# Nanobody substitutions against holo-[acyl-carrier-protein] synthase

The target is holo-[acyl-carrier-protein] synthase from Eubacteriales, an enzyme that attaches the phosphopantetheine arm to acyl carrier protein.

Target sequence: MLYTGIDLTEIDRIRRAARNPRFVTRVFSAEEQAYFAGQKDPFPSMAACFAAKEAFSKALGTGVRGFKLAEVSVVHDAFGAPRLRLSGAAAQRAEERGILELSLSLTHTDALAAAVVVAIGRPGLQEGV

Starting nanobody (VHH): QVQLQESGGGLVQPGGSLRLSCAASGRIDDDYNISWFRQAPGKEREFVAVAHKGTGFTFYADSVQGRFTVSRDDAKNTVYLQMNSLKPEDTAVYYCAIAVMRGGRSIYDYWGQGTQVTVSA

The predicted pose of the binder on its target:
Amino acid sequence: MLYTGIDLTEIDRIRRAARNPRFVTRVFSAEEQAYFAGQKDPFPSMAACFAAKEAFSKALGTGVRGFKLAEVSVVHDAFGAPRLRLSGAAAQRAEERGILELSLSLTHTDALAAAVVVAIGRPGLQEGV
Amino acid sequence: QVQLQESGGGLVQPGGSLRLSCAASGRIDDDYNISWFRQAPGKEREFVAVAHKGTGFTFYADSVQGRFTVSRDDAKNTVYLQMNSLKPEDTAVYYCAIAVMRGGRSIYDYWGQGTQVTVSA
Repeated sequence: MLYTGIDLTEIDRIRRAARNPRFVTRVFSAEEQAYFAGQKDPFPSMAACFAAKEAFSKALGTGVRGFKLAEVSVVHDAFGAPRLRLSGAAAQRAEERGILELSLSLTHTDALAAAVVVAIGRPGLQEGV
Repeated sequence: QVQLQESGGGLVQPGGSLRLSCAASGRIDDDYNISWFRQAPGKEREFVAVAHKGTGFTFYADSVQGRFTVSRDDAKNTVYLQMNSLKPEDTAVYYCAIAVMRGGRSIYDYWGQGTQVTVSA
């Protein structure tokens, strides 16, 4: 089964929301925060990571219910490619949906960040026998 | 070349306070950020806090939010970590670090030697 989710996020909306430090700690994992801390302008990356969490939720068909956004973490491999790392309830939701692999792509302009999540899974309960 | 030196670690009782310092020396770009990390025995190094120079924002790991305060003295190229309400789980070696851009990504290449913080009765 192939599942997809896409999200667009305005960078300025993230910049404004980040004025509240609890937004940052509730939404972003420690690994994501370390990544942002090293950047000259962190808000495009913050918006892209936020969009990735929303796109993941859409790909699973659940929205953002039942897990914390920080449990869907954007990480980077040795080549700098973005990947999703799941923990806690987010990982449980992916397992329940039979998700085998996740792929992530990110991009941004000066104003918008975009994320696409593609998931490959087993035929689920929705397909039946 | 950049060198980082942490100081201010020590032994403290639960509920106590410590103030860590990280002094940067050498050739430094105007817009780099000095971040705090820590590593407990047998665990991976984790992000703690940063006072982001370019934006003025502060970022904190959830585990220290409300208890730790990060600040900077740009004239001295020094950042500080005020640690209040310390808990045994805050026991770790605390490092400061600077990221560089490699292939369009930030990678932490410059690390201090670390300062030990121990919180125990």

The site centres on the target's Q33–G38 helix and the Q39–K40 loop after it, flanked by A18, P42, F43 and the H76–G80 segment. Numbering is sequential along each chain and follows no antibody scheme.

All structures and binding outcomes here are computer predictions, not measurements. Each mutant is built on and compared with the reference, the best design up to that point.

## G54->S

G54->S probably leaves the nanobody binding the target more tightly. The CDR2 glycine has no steady contact, whereas serine hydrogen-bonds to the backbone of target K40. A small hydroxyl plausibly suits this exposed loop backbone. The mutant becomes the reference.

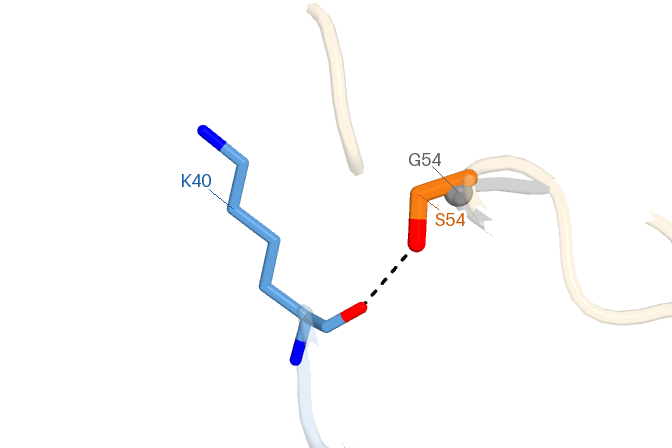
G54->S beside target K40, with the old side chain gray, the new one orange and target residues blue. These views use one predicted model apiece and draw its polar contacts as dashes; the discussion ignores those that don't recur across predictions.

## N33->I, H52->R, T55->G

Versus the reference, this mutant is predicted to be a much weaker binder. It cannot be placed reliably on the target. In the reference, binder N33 and H52 both hydrogen-bond to the backbone of target Q39, and H52 and T55 rest against target P42. Disturbing these neighbours together may undo the grip on the loop.

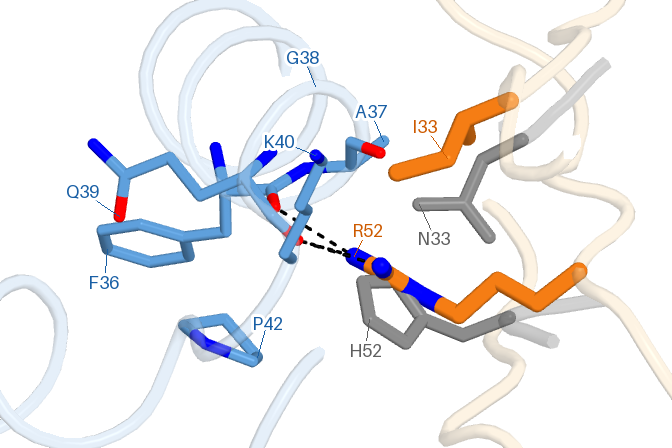
H52->R and N33->I near target F36–K40 and P42.

## N33->Y, S54->T, S106->R

The prediction for this combination is a large setback, with no dependable binding geometry. The original residues all hydrogen-bond to target backbone: N33 at A37 and Q39, S54 at K40, and S106 at Y35. Tyrosine and arginine may be too large for such close approaches, though no substitution is isolated.

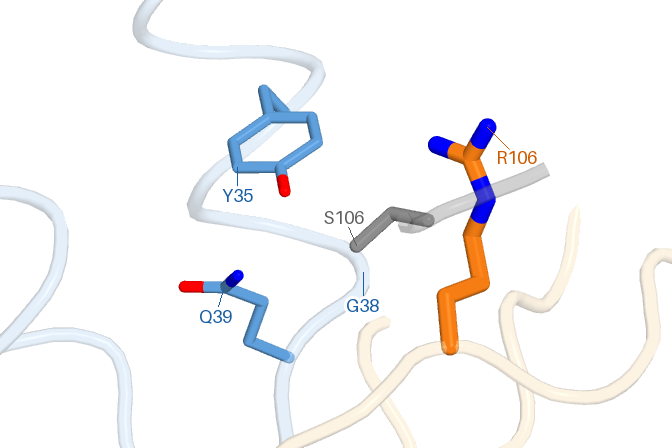
S106->R laid onto the reference pose, near target Y35, G38 and Q39.

## N33->V

Following N33->V, the target is expected to be bound about as well as before. In CDR1, valine gives up asparagine's hydrogen bonds to the backbone of target A37 and Q39 and only grazes the area. Binder S35 picks up a bond to the A37 backbone, which may compensate. The reference keeps N33.

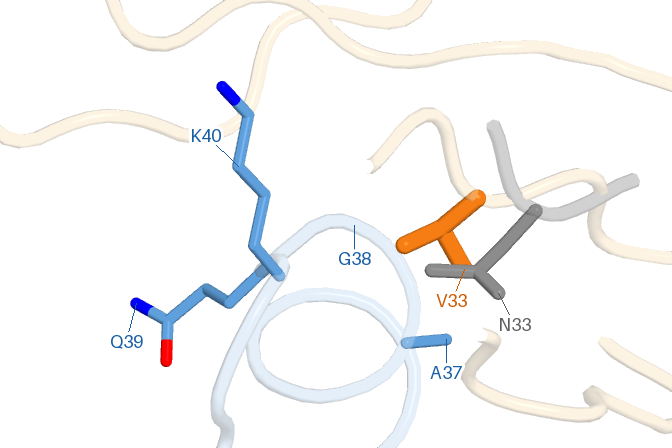
N33->V beside target A37–K40.

## D31->A, F57->L, R105->D

These substitutions probably leave binding much weaker, and no convincing complex emerges. Alanine removes the salt bridge from binder D31 to target K40. Leucine replaces a ring lying against target A18, R19 and F43. Aspartate reverses the charge of a residue that bonds to the backbone of target A78. Any of these could contribute.

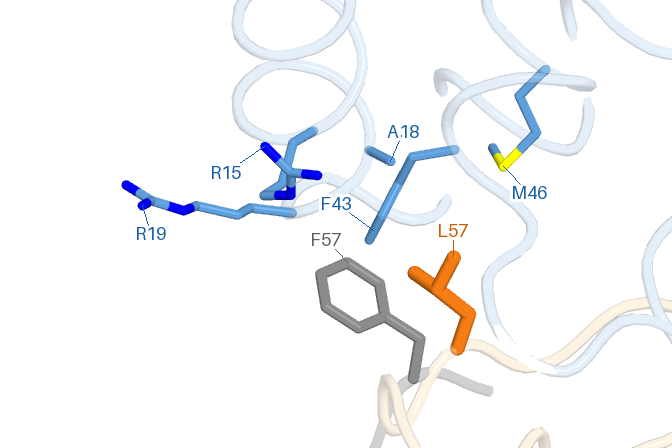
F57->L near target R15, A18, R19, F43 and M46.

## N33->L

Against the reference, N33->L is predicted to be by far the weaker binder, with no trustworthy pose. Leucine cannot make asparagine's bonds to the backbone of target A37 and Q39, but neither can the tolerated valine. The likelier problem is that its longer nonpolar side chain does not fit against the end of the helix.

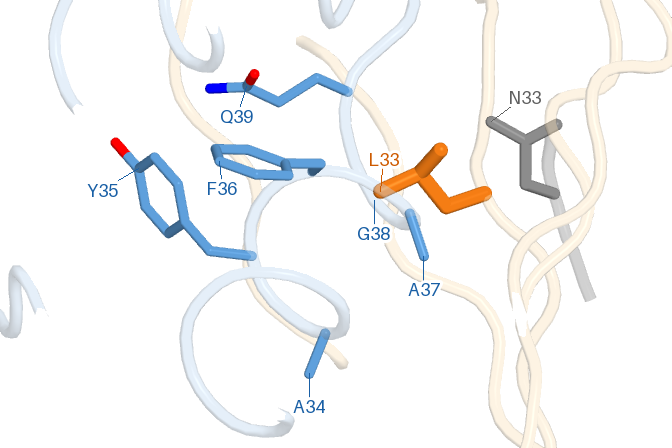
N33->L laid onto the reference pose, beside target A34–Q39.

## S35->M, S54->Y, Y108->V

The computed result is a large setback, and the binding mode is left uncertain. Valine removes Y108, a CDR3 residue that lies on target A34 and hydrogen-bonds to the backbone of A34 and G38. Methionine and tyrosine add bulk where serines sit near target A37 and K40. Lost bonds and crowding are both plausible causes.

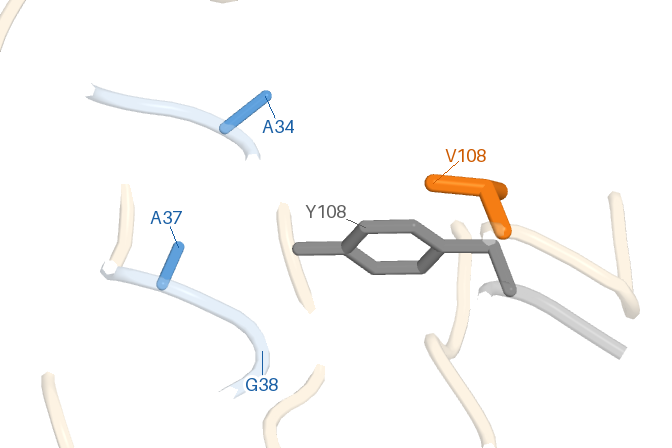
Y108->V near target A34, A37 and G38.

## D30->S, H52->F, R105->Q

After these substitutions, the target is expected to be bound far better. Binder F52 loses histidine's bond to the backbone of target Q39 and its K40 contact, but keeps A37 and P42 and adds F36, a nonpolar patch that should suit a phenyl ring. Q105 stays on target G80, with its backbone partner shifting from A78 to D77. Position 30 has no steady contact before or after. Binder F59 also reaches target V24 and M46. Credit cannot be divided, and all three substitutions enter the reference.

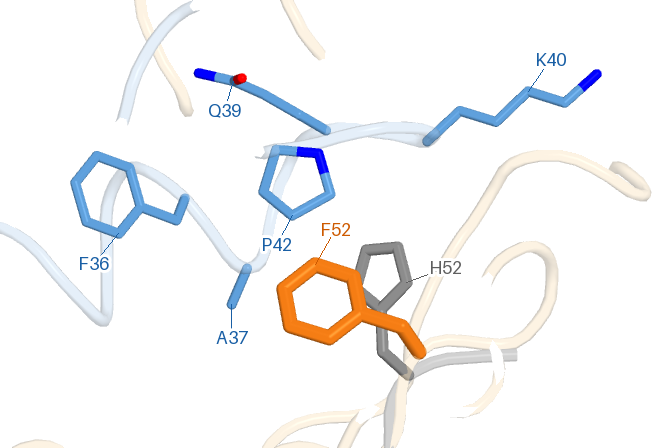
H52->F near target F36, A37, Q39, K40 and P42.

## F57->Y, M101->Q, S106->V

This set probably tightens binding. In CDR2, Y57 keeps a ring against target A18 and F43 and adds a hydrogen bond to the A18 backbone. In CDR3, V106 trades serine's bond to the backbone of target Y35 for packing on Y35 and G38. Q101 only brushes target Q39, where methionine lay against G38 and Q39. The new hydroxyl or the valine packing could explain the gain. All three are carried forward.

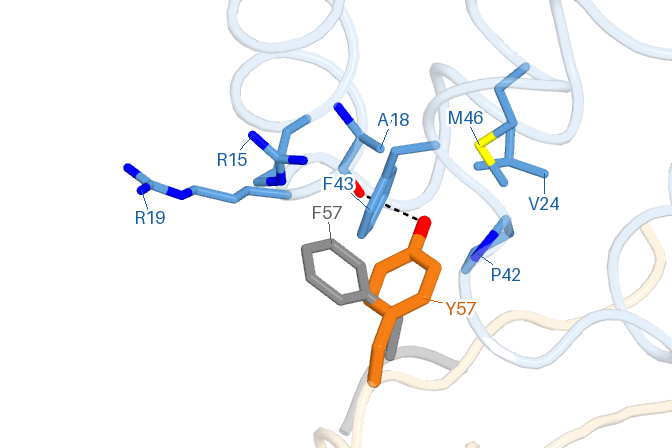
F57->Y among target R15, A18, R19, V24, P42, F43 and M46.

## N33->V, S54->E, G104->T

Compared with the reference, this mutant is predicted to bind much more weakly. Binder V33 again forfeits the backbone bonds to target A37 and Q39, and E54 finds no steady partner despite the nearby target K40. T104 keeps glycine's main-chain bond to target Y35 and adds a bond to the G80 backbone, while binder F59 leaves target Q33 and A37. Since N33->V alone is neutral in an earlier reference, the other substitutions or the changed background may be responsible.

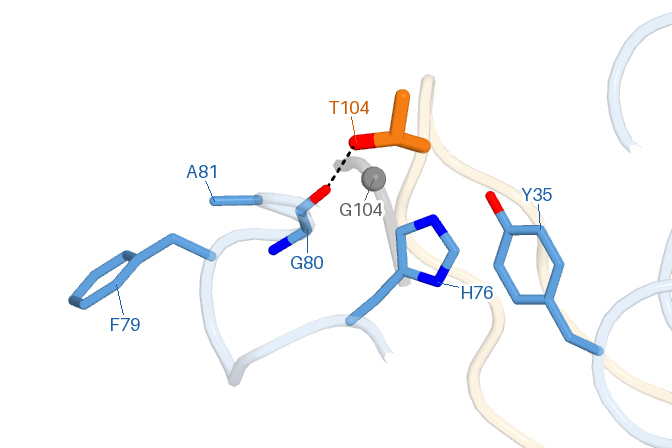
G104->T near target Y35, H76 and F79–A81.

## D31->E, V50->A, F52->W

The modelled outcome is a large setback. Binder E31 still touches target K40 but loses the salt bridge, despite keeping its charge. A50 offers target A37 less surface than valine does. W52 stays on target A37 and P42, adding F36 and a bond to the Q39 backbone. Those gains apparently fail to offset the lost ion pair, the smaller side chain or the cost of fitting a bigger ring.

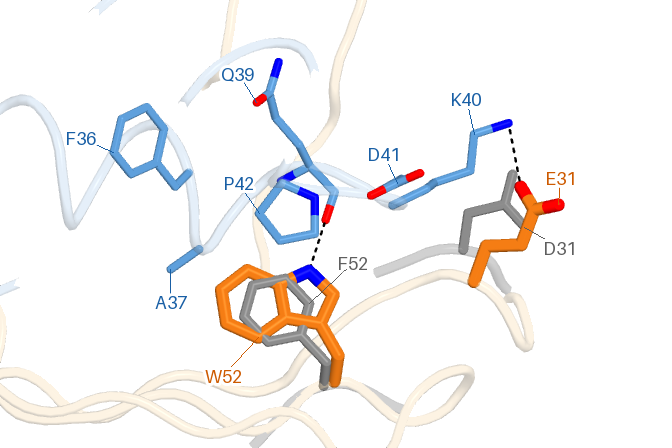
F52->W and D31->E near target F36, A37 and Q39–P42.

## Q105->W

With Q105->W, the target is expected to be bound less well. Tryptophan spreads across target A78, F79 and G80 and bonds to the F79 backbone, replacing glutamine's bond to the D77 backbone. Elsewhere, binder F47 leaves target A37, and binder Y57 switches its bond from target A18 to R15. The bulky CDR3 ring may shift the whole nanobody into a poorer fit.

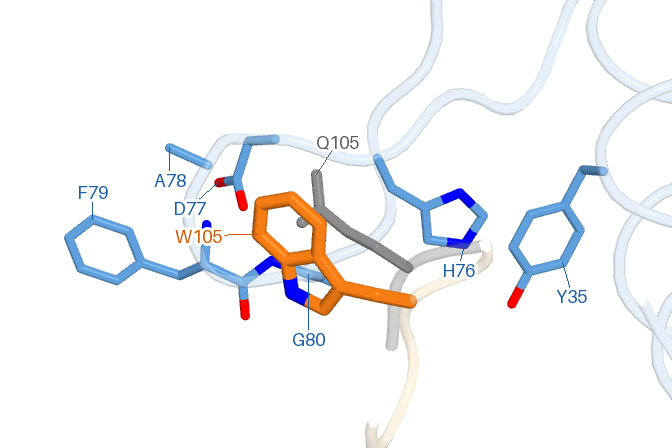
Q105->W near target Y35 and H76–G80.

## D31->P, F52->I, F59->Y

These changes probably weaken binding greatly, and the complex cannot be modelled with confidence. Proline removes the salt bridge to target K40, and isoleucine replaces the ring on target A37 and P42. Tyrosine adds a hydroxyl where binder F59 meets mostly nonpolar target residues, including V24, F36 and M46. Their separate effects are unknown.

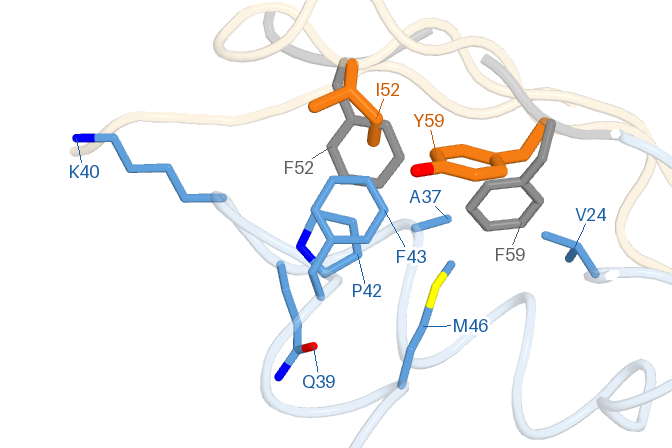
F59->Y and F52->I laid onto the reference pose, near target V24, A37, Q39, K40, P42, F43 and M46.

## V106->T

Versus the reference, V106->T is probably an equally good binder. Threonine has valine's branched shape and keeps the packing on target Y35 and G38. It gains a hydrogen bond to target Q39, while binder G104 loses its bond to target Y35, so the changes may cancel. V106 stays.

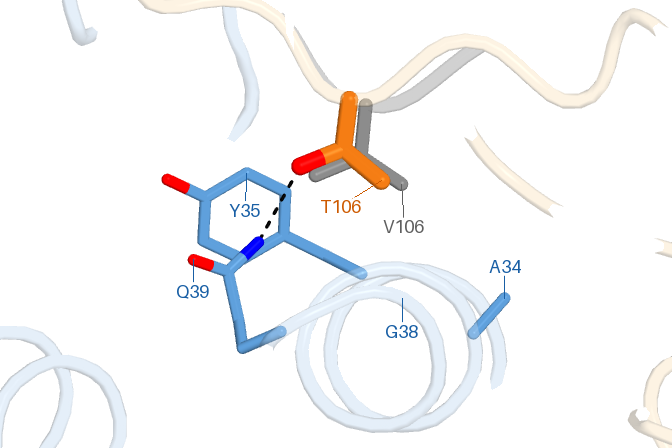
V106->T beside target A34, Y35, G38 and Q39.

## D31->Y, F52->I, S54->W

The prediction for this mutant is a setback. Binder Y31 and W54 both lie against target K40, which serine only skims, but the salt bridge is gone. I52 keeps the contacts with target A37 and P42. Aromatic packing on the lysine may be a poor substitute for charge pairing, although the loss of the F52 ring could also matter.

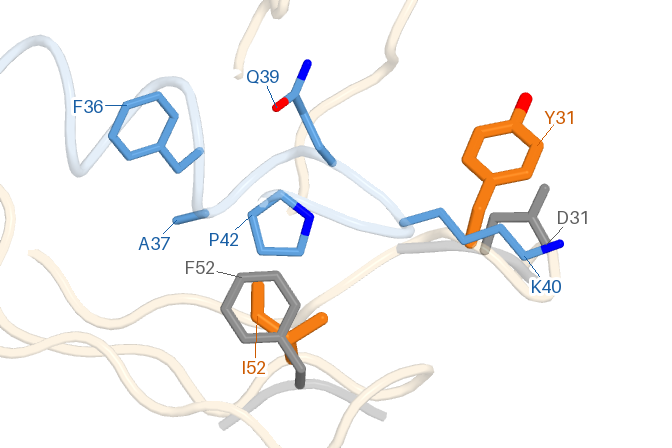
F52->I and D31->Y near target F36, A37, Q39, K40 and P42.

## Final design

The best design carries D30->S, H52->F, G54->S, F57->Y, M101->Q, R105->Q and S106->V. Its modelled interface is confident, and it is predicted to bind far better than the starting nanobody.

Final sequence: QVQLQESGGGLVQPGGSLRLSCAASGRIDSDYNISWFRQAPGKEREFVAVAFKSTGYTFYADSVQGRFTVSRDDAKNTVYLQMNSLKPEDTAVYYCAIAVQRGGQVIYDYWGQGTQVTVSA

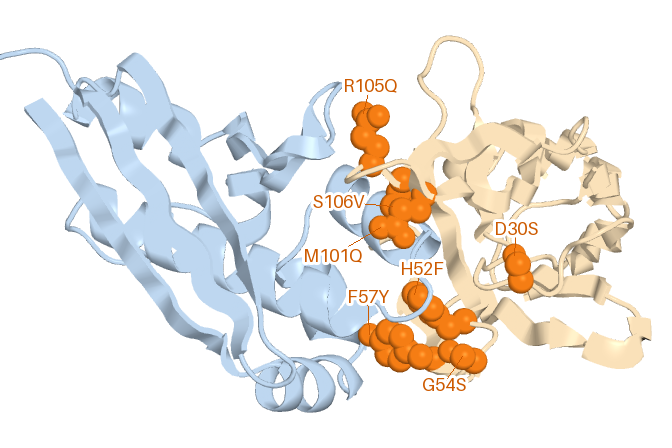
The final complex, with the target pale blue, the nanobody pale orange and side chains that differ from the start as orange spheres.

## What the target wants

The predictions favor nonpolar cover over target A34, F36, A37, P42 and M46, supplied by binder F37, F47, V50, F52 and F59. Most of the favored hydrogen bonds go to target backbone: from N33 to A37 and Q39, Y57 to A18, Q105 to D77, and Y108 to A34 and G38. Valine and threonine both suit binder position 106, against target Y35 and G38. Serine is favored over glycine at 54, although it only skims target K40 in the final design.

Binder D31 appears worth keeping for its salt bridge to target K40. Every mutant replacing it is predicted to bind worse, though each carries other changes too.

The predictions disfavor leucine at binder position 33 and tryptophan at 105, each tested alone. Combined substitutions also suggest avoiding bulk at 54 and keeping phenylalanine at 52. Extra contacts alone do not reliably improve predicted binding at this site.